Client: The target is bacterial NADPH-dependent 7-cyano-7-deazaguanine reductase.

Target sequence: MTYEFEKLGKPMNQPSKEMETFPSPPHVTLVRFTSDELTSFCPVTEQPDFNTVEIEYVPDKLCVESKSLKLYLWTFREERIFGEGLAAQIAQDLMDTLQPYSCKVTLHQNIRGGIKMTAVAEIER

Starting minibinder: SEKMREELLRELKETAREITEYFEKNGAFSEEEMYFKINGVKFVAKYKDGKISIEVIEEEEEEQ

This is the structural model for those sequences.
Amino acid sequence: MTYEFEKLGKPMNQPSKEMETFPSPPHVTLVRFTSDELTSFCPVTEQPDFNTVEIEYVPDKLCVESKSLKLYLWTFREERIFGEGLAAQIAQDLMDTLQPYSCKVTLHQNIRGGIKMTAVAEIER
Amino acid sequence: SEKMREELLRELKETAREITEYFEKNGAFSEEEMYFKINGVKFVAKYKDGKISIEVIEEEEEEQ
């Protein structure tokens, strides 16, 4: 099977909320993606928030192409959003795009004073 | 049965090939895992830093 991707293999792409999909390979029960490249702005301090994100979903028919997912995550660099809202937004956007059986987004953020924040958003069909 | 083993190996080979081809084309951009299950046997295909692996996950057994 040959997959066609609009963004894969191109030398430079712009951030986009549009994520590309491909048919789930046979028998896949869970897809997990991990990135430490998720940044946004804190709505209160207007300082950058640096996040590690774990994305898990149980595919029905579609999987997300990972380069397009990274470009999608890049769009949040310009957004003022709390980590809790960020996790929820990503989970909802993946539910809308992939119609998976379920999606779970776990976001880890270091806050001042050595405090770590973890936000979890989980949506099922 | 031996027929079921042959079908498992065929399905495993096909599934592994599809996932590996995807990782090879996509491989520069993410740390990604795909879990799959064939006839009760669980596997994970992993991509990280240009490396691809497929591993059997031991099936959980309930104690008697």

Consultant: All structures and changes in binding here are predictions, not measurements.

Client: What's the likely effect of Y35F/E62V on the binder?

Consultant: A predicted gain in binding, so this becomes the template. On the binder's strand, F35 keeps the backbone hydrogen bonds to target T29 and L30 and still packs against L30 and R32. Losing the hydroxyl costs a hydrogen bond to R32, but binder Y22 and F36 gain packing. Loop position 62 makes no lasting contact, and neither mutation can be credited alone.

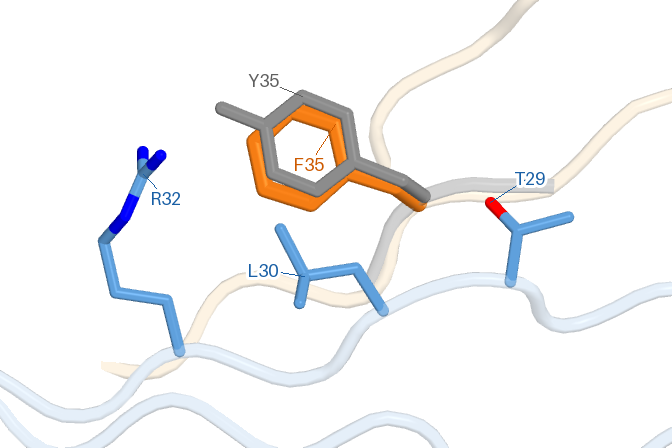
Y35F beside target T29, L30 and R32, with the old side chain gray, the new one orange and target residues blue. Here and below, any dashes link polar atoms that lie close in one sampled model; some don't hold up in repeat predictions, and the text doesn't count them.

Client: Before I order E31R/F35M, does it hurt binding?

Consultant: Yes, predicted binding suffers badly, and no reliable complex emerges. The template's E31 pairs its backbone with target T34, while its F35 ring rests on L30 and R32. Reversing the charge or losing the ring could be responsible.

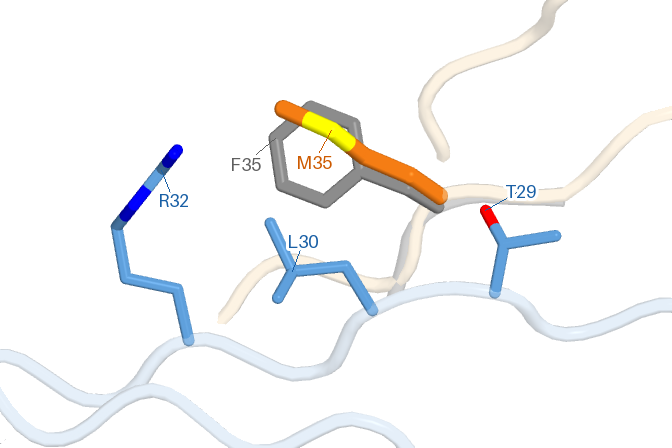
F35M with target T29, L30 and R32.

Client: Would S30I/M34S set the binder back?

Consultant: Yes, modelled binding worsens sharply, leaving the placement uncertain. Binder loop residue S30 only grazes the target, but M34, on the strand, packs against target F22 and V31. Serine may be too small and polar for that patch, though isoleucine could share the blame.

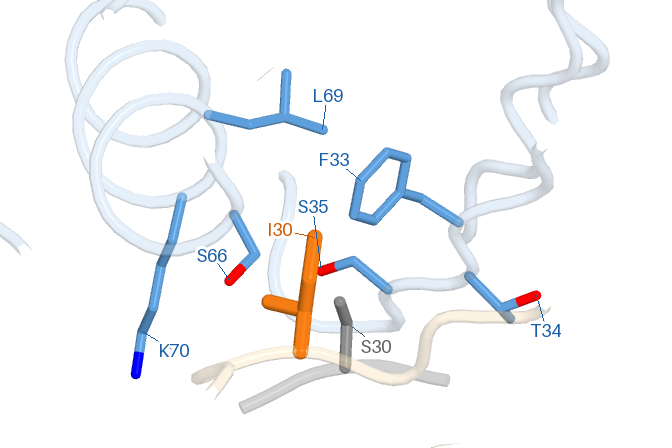
S30I with target F33, T34, S35, S66, L69 and K70.

Client: Could E18D/E31K boost affinity?

Consultant: No, it is predicted to reduce binding greatly, with no dependable binding mode. From the binder's helix, E18 lies against target P25, which the shorter aspartate may not reach. This step also makes binder position 31 positive again, and the effects can't be separated.

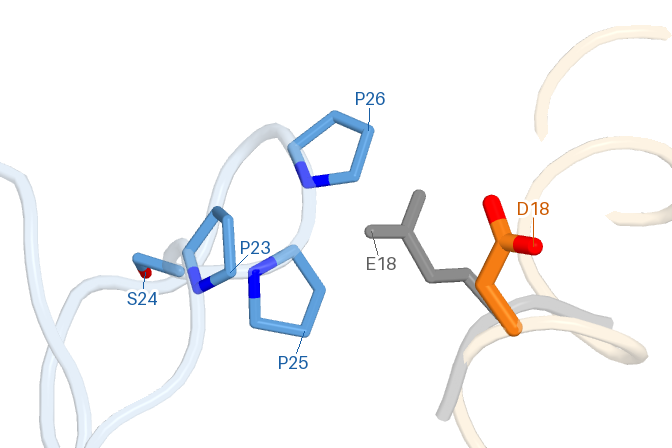
E18D, overlaid on the template's pose, with target P23, S24, P25 and P26.

Client: What should I expect from Y22F?

Consultant: A large loss in predicted binding. The ring on the binder's helix still packs against target F22 and E65, but hydrogen bonds to the V64 and S66 backbones and the S66 side chain vanish. Only a hydroxyl is removed, so it appears to be an important anchor.

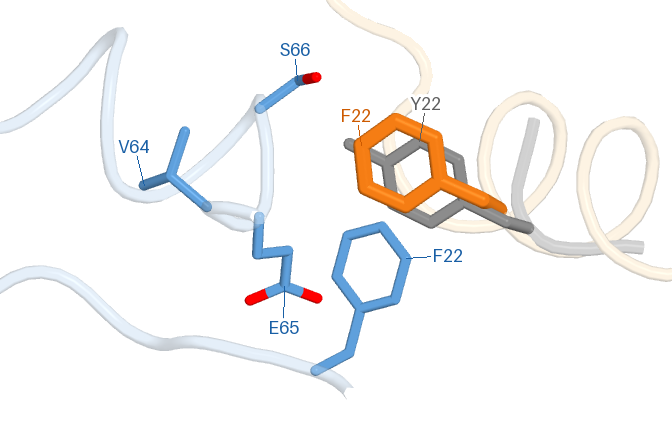
Y22F with target F22, V64, E65 and S66.

Client: Before E32Q goes on the order sheet, does it harm binding?

Consultant: Yes, predicted binding suffers. Either side chain at this strand position packs against target F33. Elsewhere, binder E11 loses its hydrogen bond to target H27, and binder Y22 loses E65 packing and one bond to S66. The negative charge may help seat the binder indirectly.

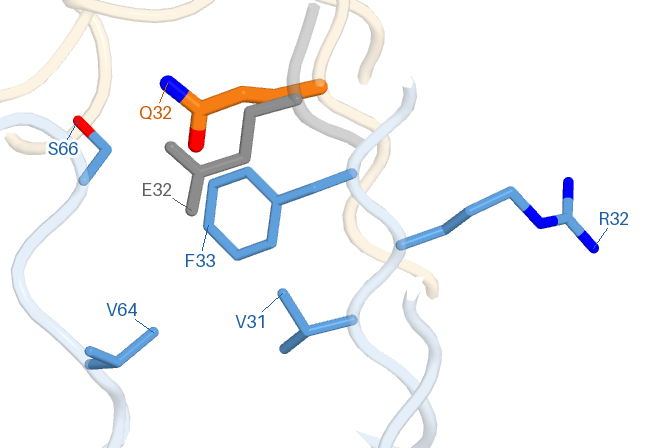
E32Q with target V31, R32, F33, V64 and S66.

Client: Would S30D be a step backward?

Consultant: No, a predicted step forward, and the new template. Where serine brushed the surface, aspartate packs against target S35 and hydrogen-bonds to it. Binder A28's backbone also bonds to target K70, and binder F29 meets T34. A better-seated loop seems to outweigh the like charge of target E37 nearby and some lost contacts at binder Y22.

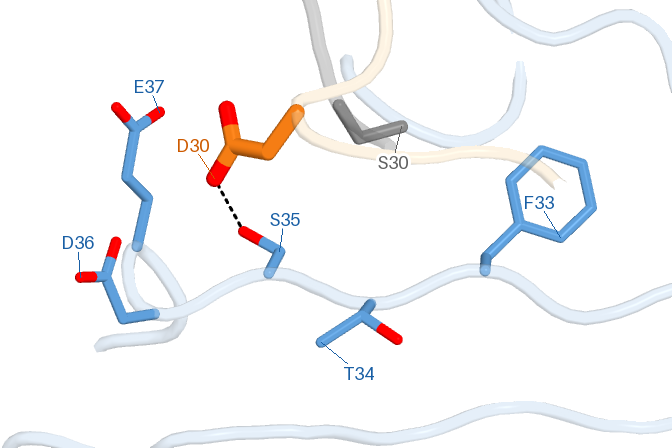
S30D with target F33, T34, S35, D36 and E37.

Client: Could E32Q/F35Y strengthen binding?

Consultant: No, it is expected to weaken binding considerably. Binder Q32 still meets target F33 and Y35 keeps its backbone bonds, but the ring leaves target R32, and binder D30 loses its bond to S35. E32Q is already unfavorable alone, so tyrosine's share is unclear.

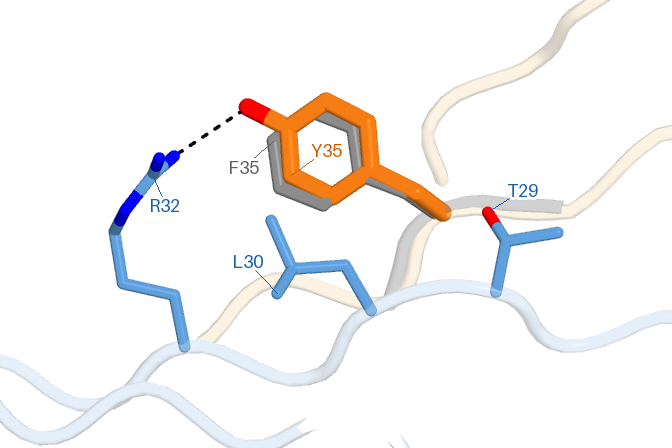
F35Y with target T29, L30 and R32.

Client: What's the likely effect of E32L/F35T?

Consultant: A heavy loss in computed binding. Binder L32 retains contact with target F33 but has no charge. Binder T35 keeps the strand pairing and L30 contact, yet seems too short to reach target R32. Binder Y22 also loses its bond to the S66 backbone.

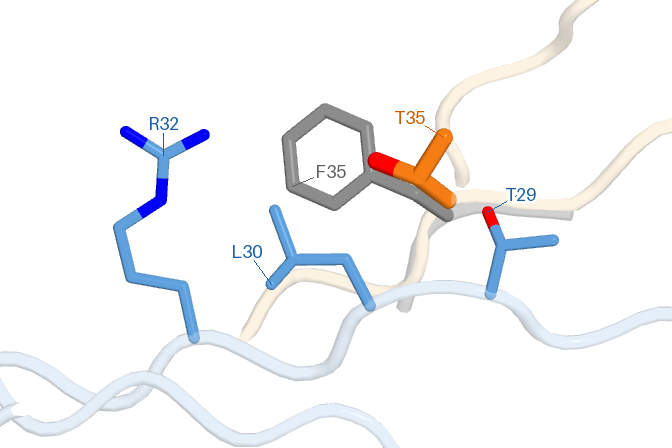
F35T with target T29, L30 and R32.

Client: Before I order E33R, will binding suffer?

Consultant: Yes, it is expected to weaken. On the binder's strand, E33 packs against target R32 and forms a salt bridge with it. Arginine keeps only the backbone pairing and brings two positive charges together, probably replacing attraction with repulsion.

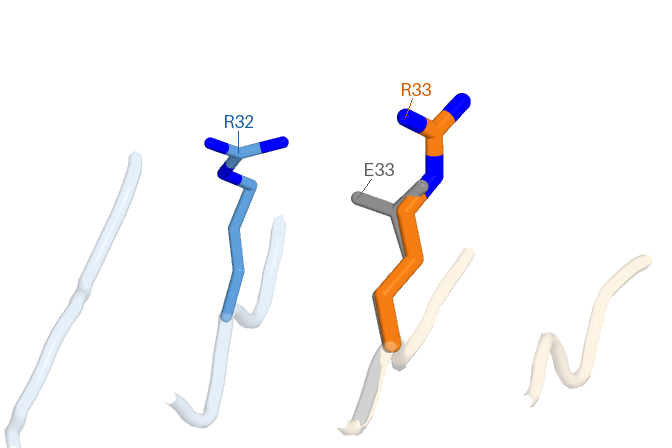
E33R with target R32.

Client: Would E21K be a setback?

Consultant: Yes, modelled binding worsens. Neither residue at this helix position steadily touches the target. Binder Y22 regains a bond to target S66 while binder F29 leaves T34, so the contacts offer no clear explanation.

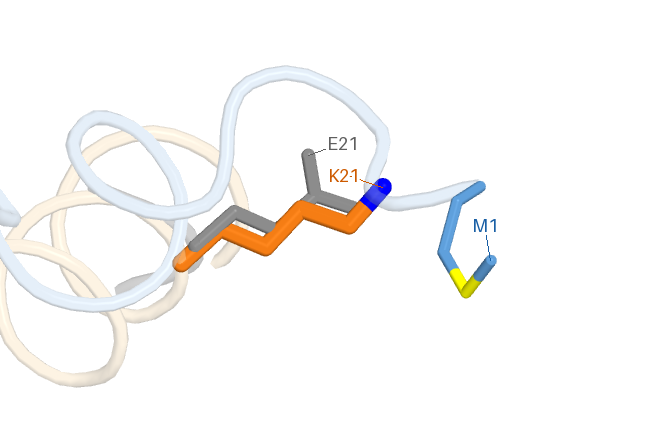
E21K with target M1.

Client: Could Y22F/E31D raise affinity?

Consultant: No, predicted affinity falls substantially. Binder D31 preserves the backbone pairing with target T34, but the ring at binder position 22 loses its bond to the S66 backbone, and binder A28 lets go of K70. Y22F is very costly alone, so this says little about aspartate.

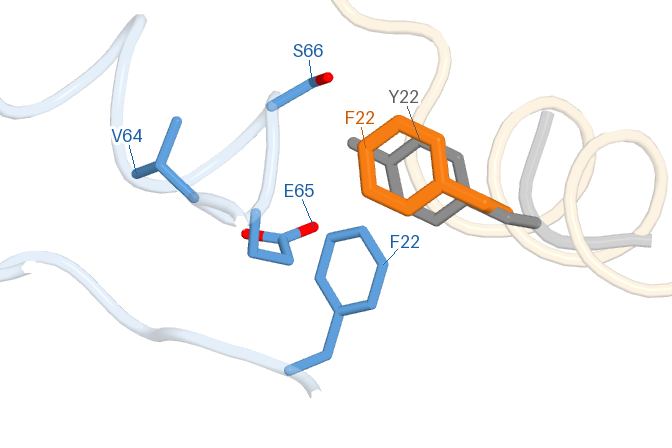
Y22F with target F22, V64, E65 and S66.

Client: What is T15V/E18R likely to do?

Consultant: It is predicted to cause a large loss. On the binder's helix, valine skims target P26 and H27 as threonine does, and arginine extends the P25 packing to P26. The contacts don't account for the loss, though more contact evidently needn't mean a better design.

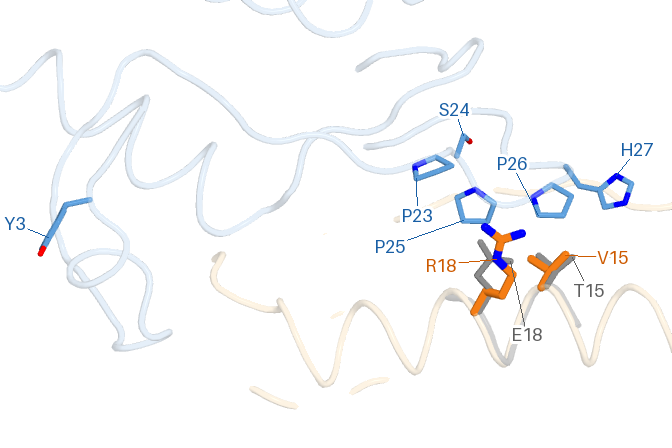
T15V/E18R with target Y3, P23, S24, P25, P26 and H27.

Client: Before K37R joins the order, does it hurt?

Consultant: Yes, predicted binding drops. The charge and backbone pairing with target H27 survive, but at the strand's other end, binder D30 detaches from target S35. The bulkier arginine might shift how the strand sits.

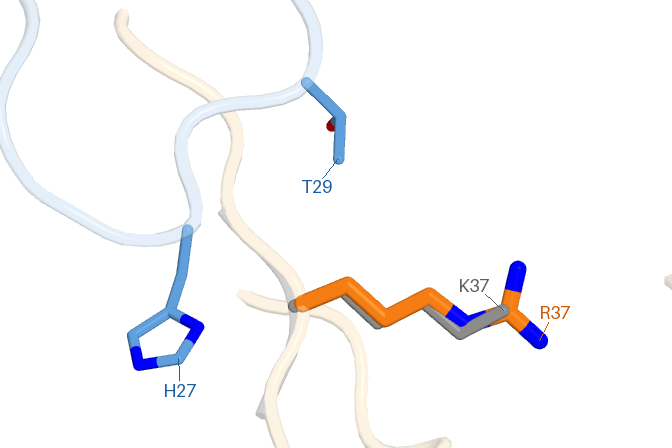
K37R with target H27 and T29.

Client: Would E32W/E33H move the binder backward?

Consultant: Yes, a long way back in the predictions. Binder W32 reaches target V31 as well as F33, but binder H33 loses the salt bridge and packing with R32. Hydrogen bonds to the target's S66 backbone and K70 also go. Extra hydrophobic contact apparently can't make up for removing both glutamates.

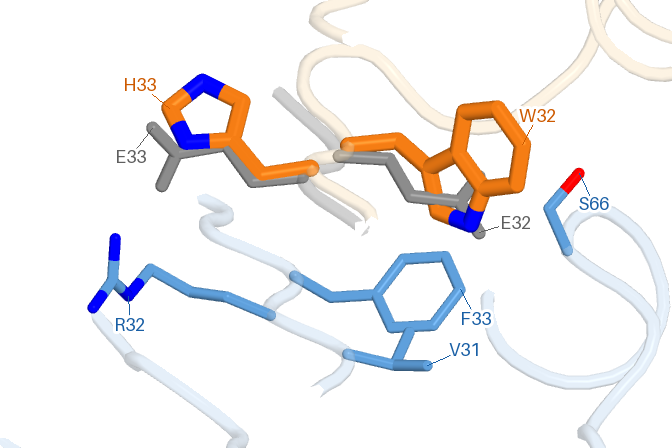
E32W/E33H with target V31, R32, F33 and S66.

Client: Could G27A/N39M improve binding?

Consultant: Yes, modelled binding improves, and this becomes the template. Both binder positions are in loops: 27 still only brushes target S66, and 39 has no lasting contact. Binder A28 now packs against S66 and K70, and Y22 regains a bond to S66, although D30 leaves target S35. Alanine may stiffen the loop, but neither mutation is tested alone.

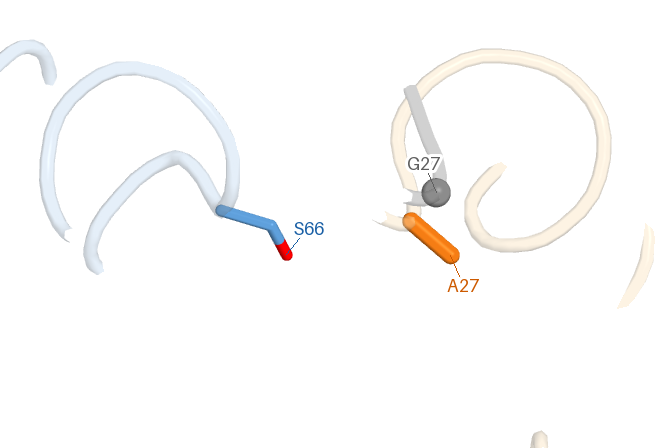
G27A with target S66.

Client: What's the likely effect of F29N/I38S?

Consultant: A severe loss in predicted binding. From the binder's loop, F29 nestles among target F33, S35, S66, L69, K70 and L73, while I38 on the strand rests against H27. Neither smaller, polar replacement holds a contact. Losing the extensive ring packing plausibly matters more, but the pair can't show that.

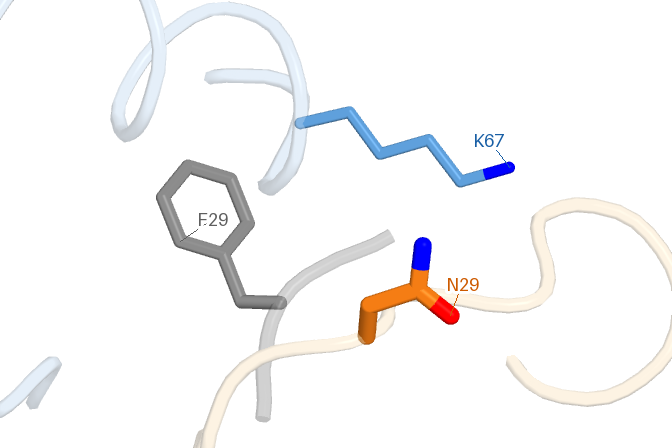
F29N, with the template overlaid on the new pose, beside target K67.

Client: Which design comes out best overall?

Consultant: The template carrying G27A/S30D/Y35F/N39M/E62V. Its interface is confidently modelled, and it is predicted to bind far better than the start.

Final sequence: SEKMREELLRELKETAREITEYFEKNAAFDEEEMFFKIMGVKFVAKYKDGKISIEVIEEEEVEQ

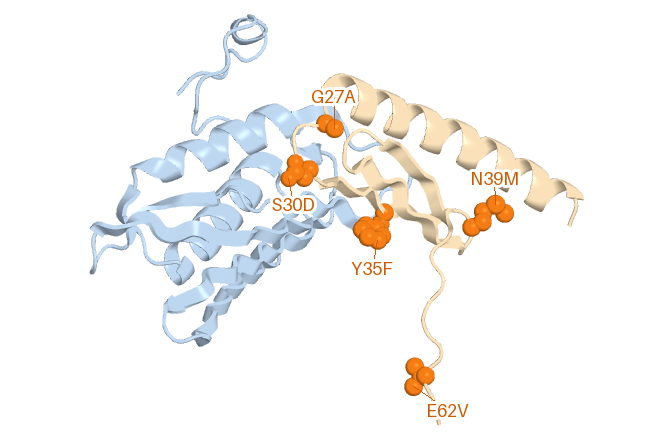
The final complex, with the target pale blue, the binder pale orange and side chains that differ from the start as orange spheres.

Client: What does this target want from a binder?

Consultant: The predictions favor a strand whose backbone pairs with the target at binder positions 31, 33, 35 and 37, running from target T34 to H27. Along it, they favor glutamate at 32, glutamate at 33 facing target R32, and lysine over arginine at 37. The helix needs tyrosine at 22, with its hydroxyl bonding to target S66. In the loop, aspartate beats serine at 30, although its bond to target S35 doesn't persist.

Evidence from paired mutations is less certain, but supports hydrophobic side chains: binder F29 against target F33, L69 and L73, M34 against V31, F35 across L30 and R32, and I38 against H27. Avoid making binder positions 21 or 33 positive, neutralizing 32 or removing the hydroxyl at 22. Be wary of positive charges at 18 and 31, and of small polar residues at the hydrophobic contacts.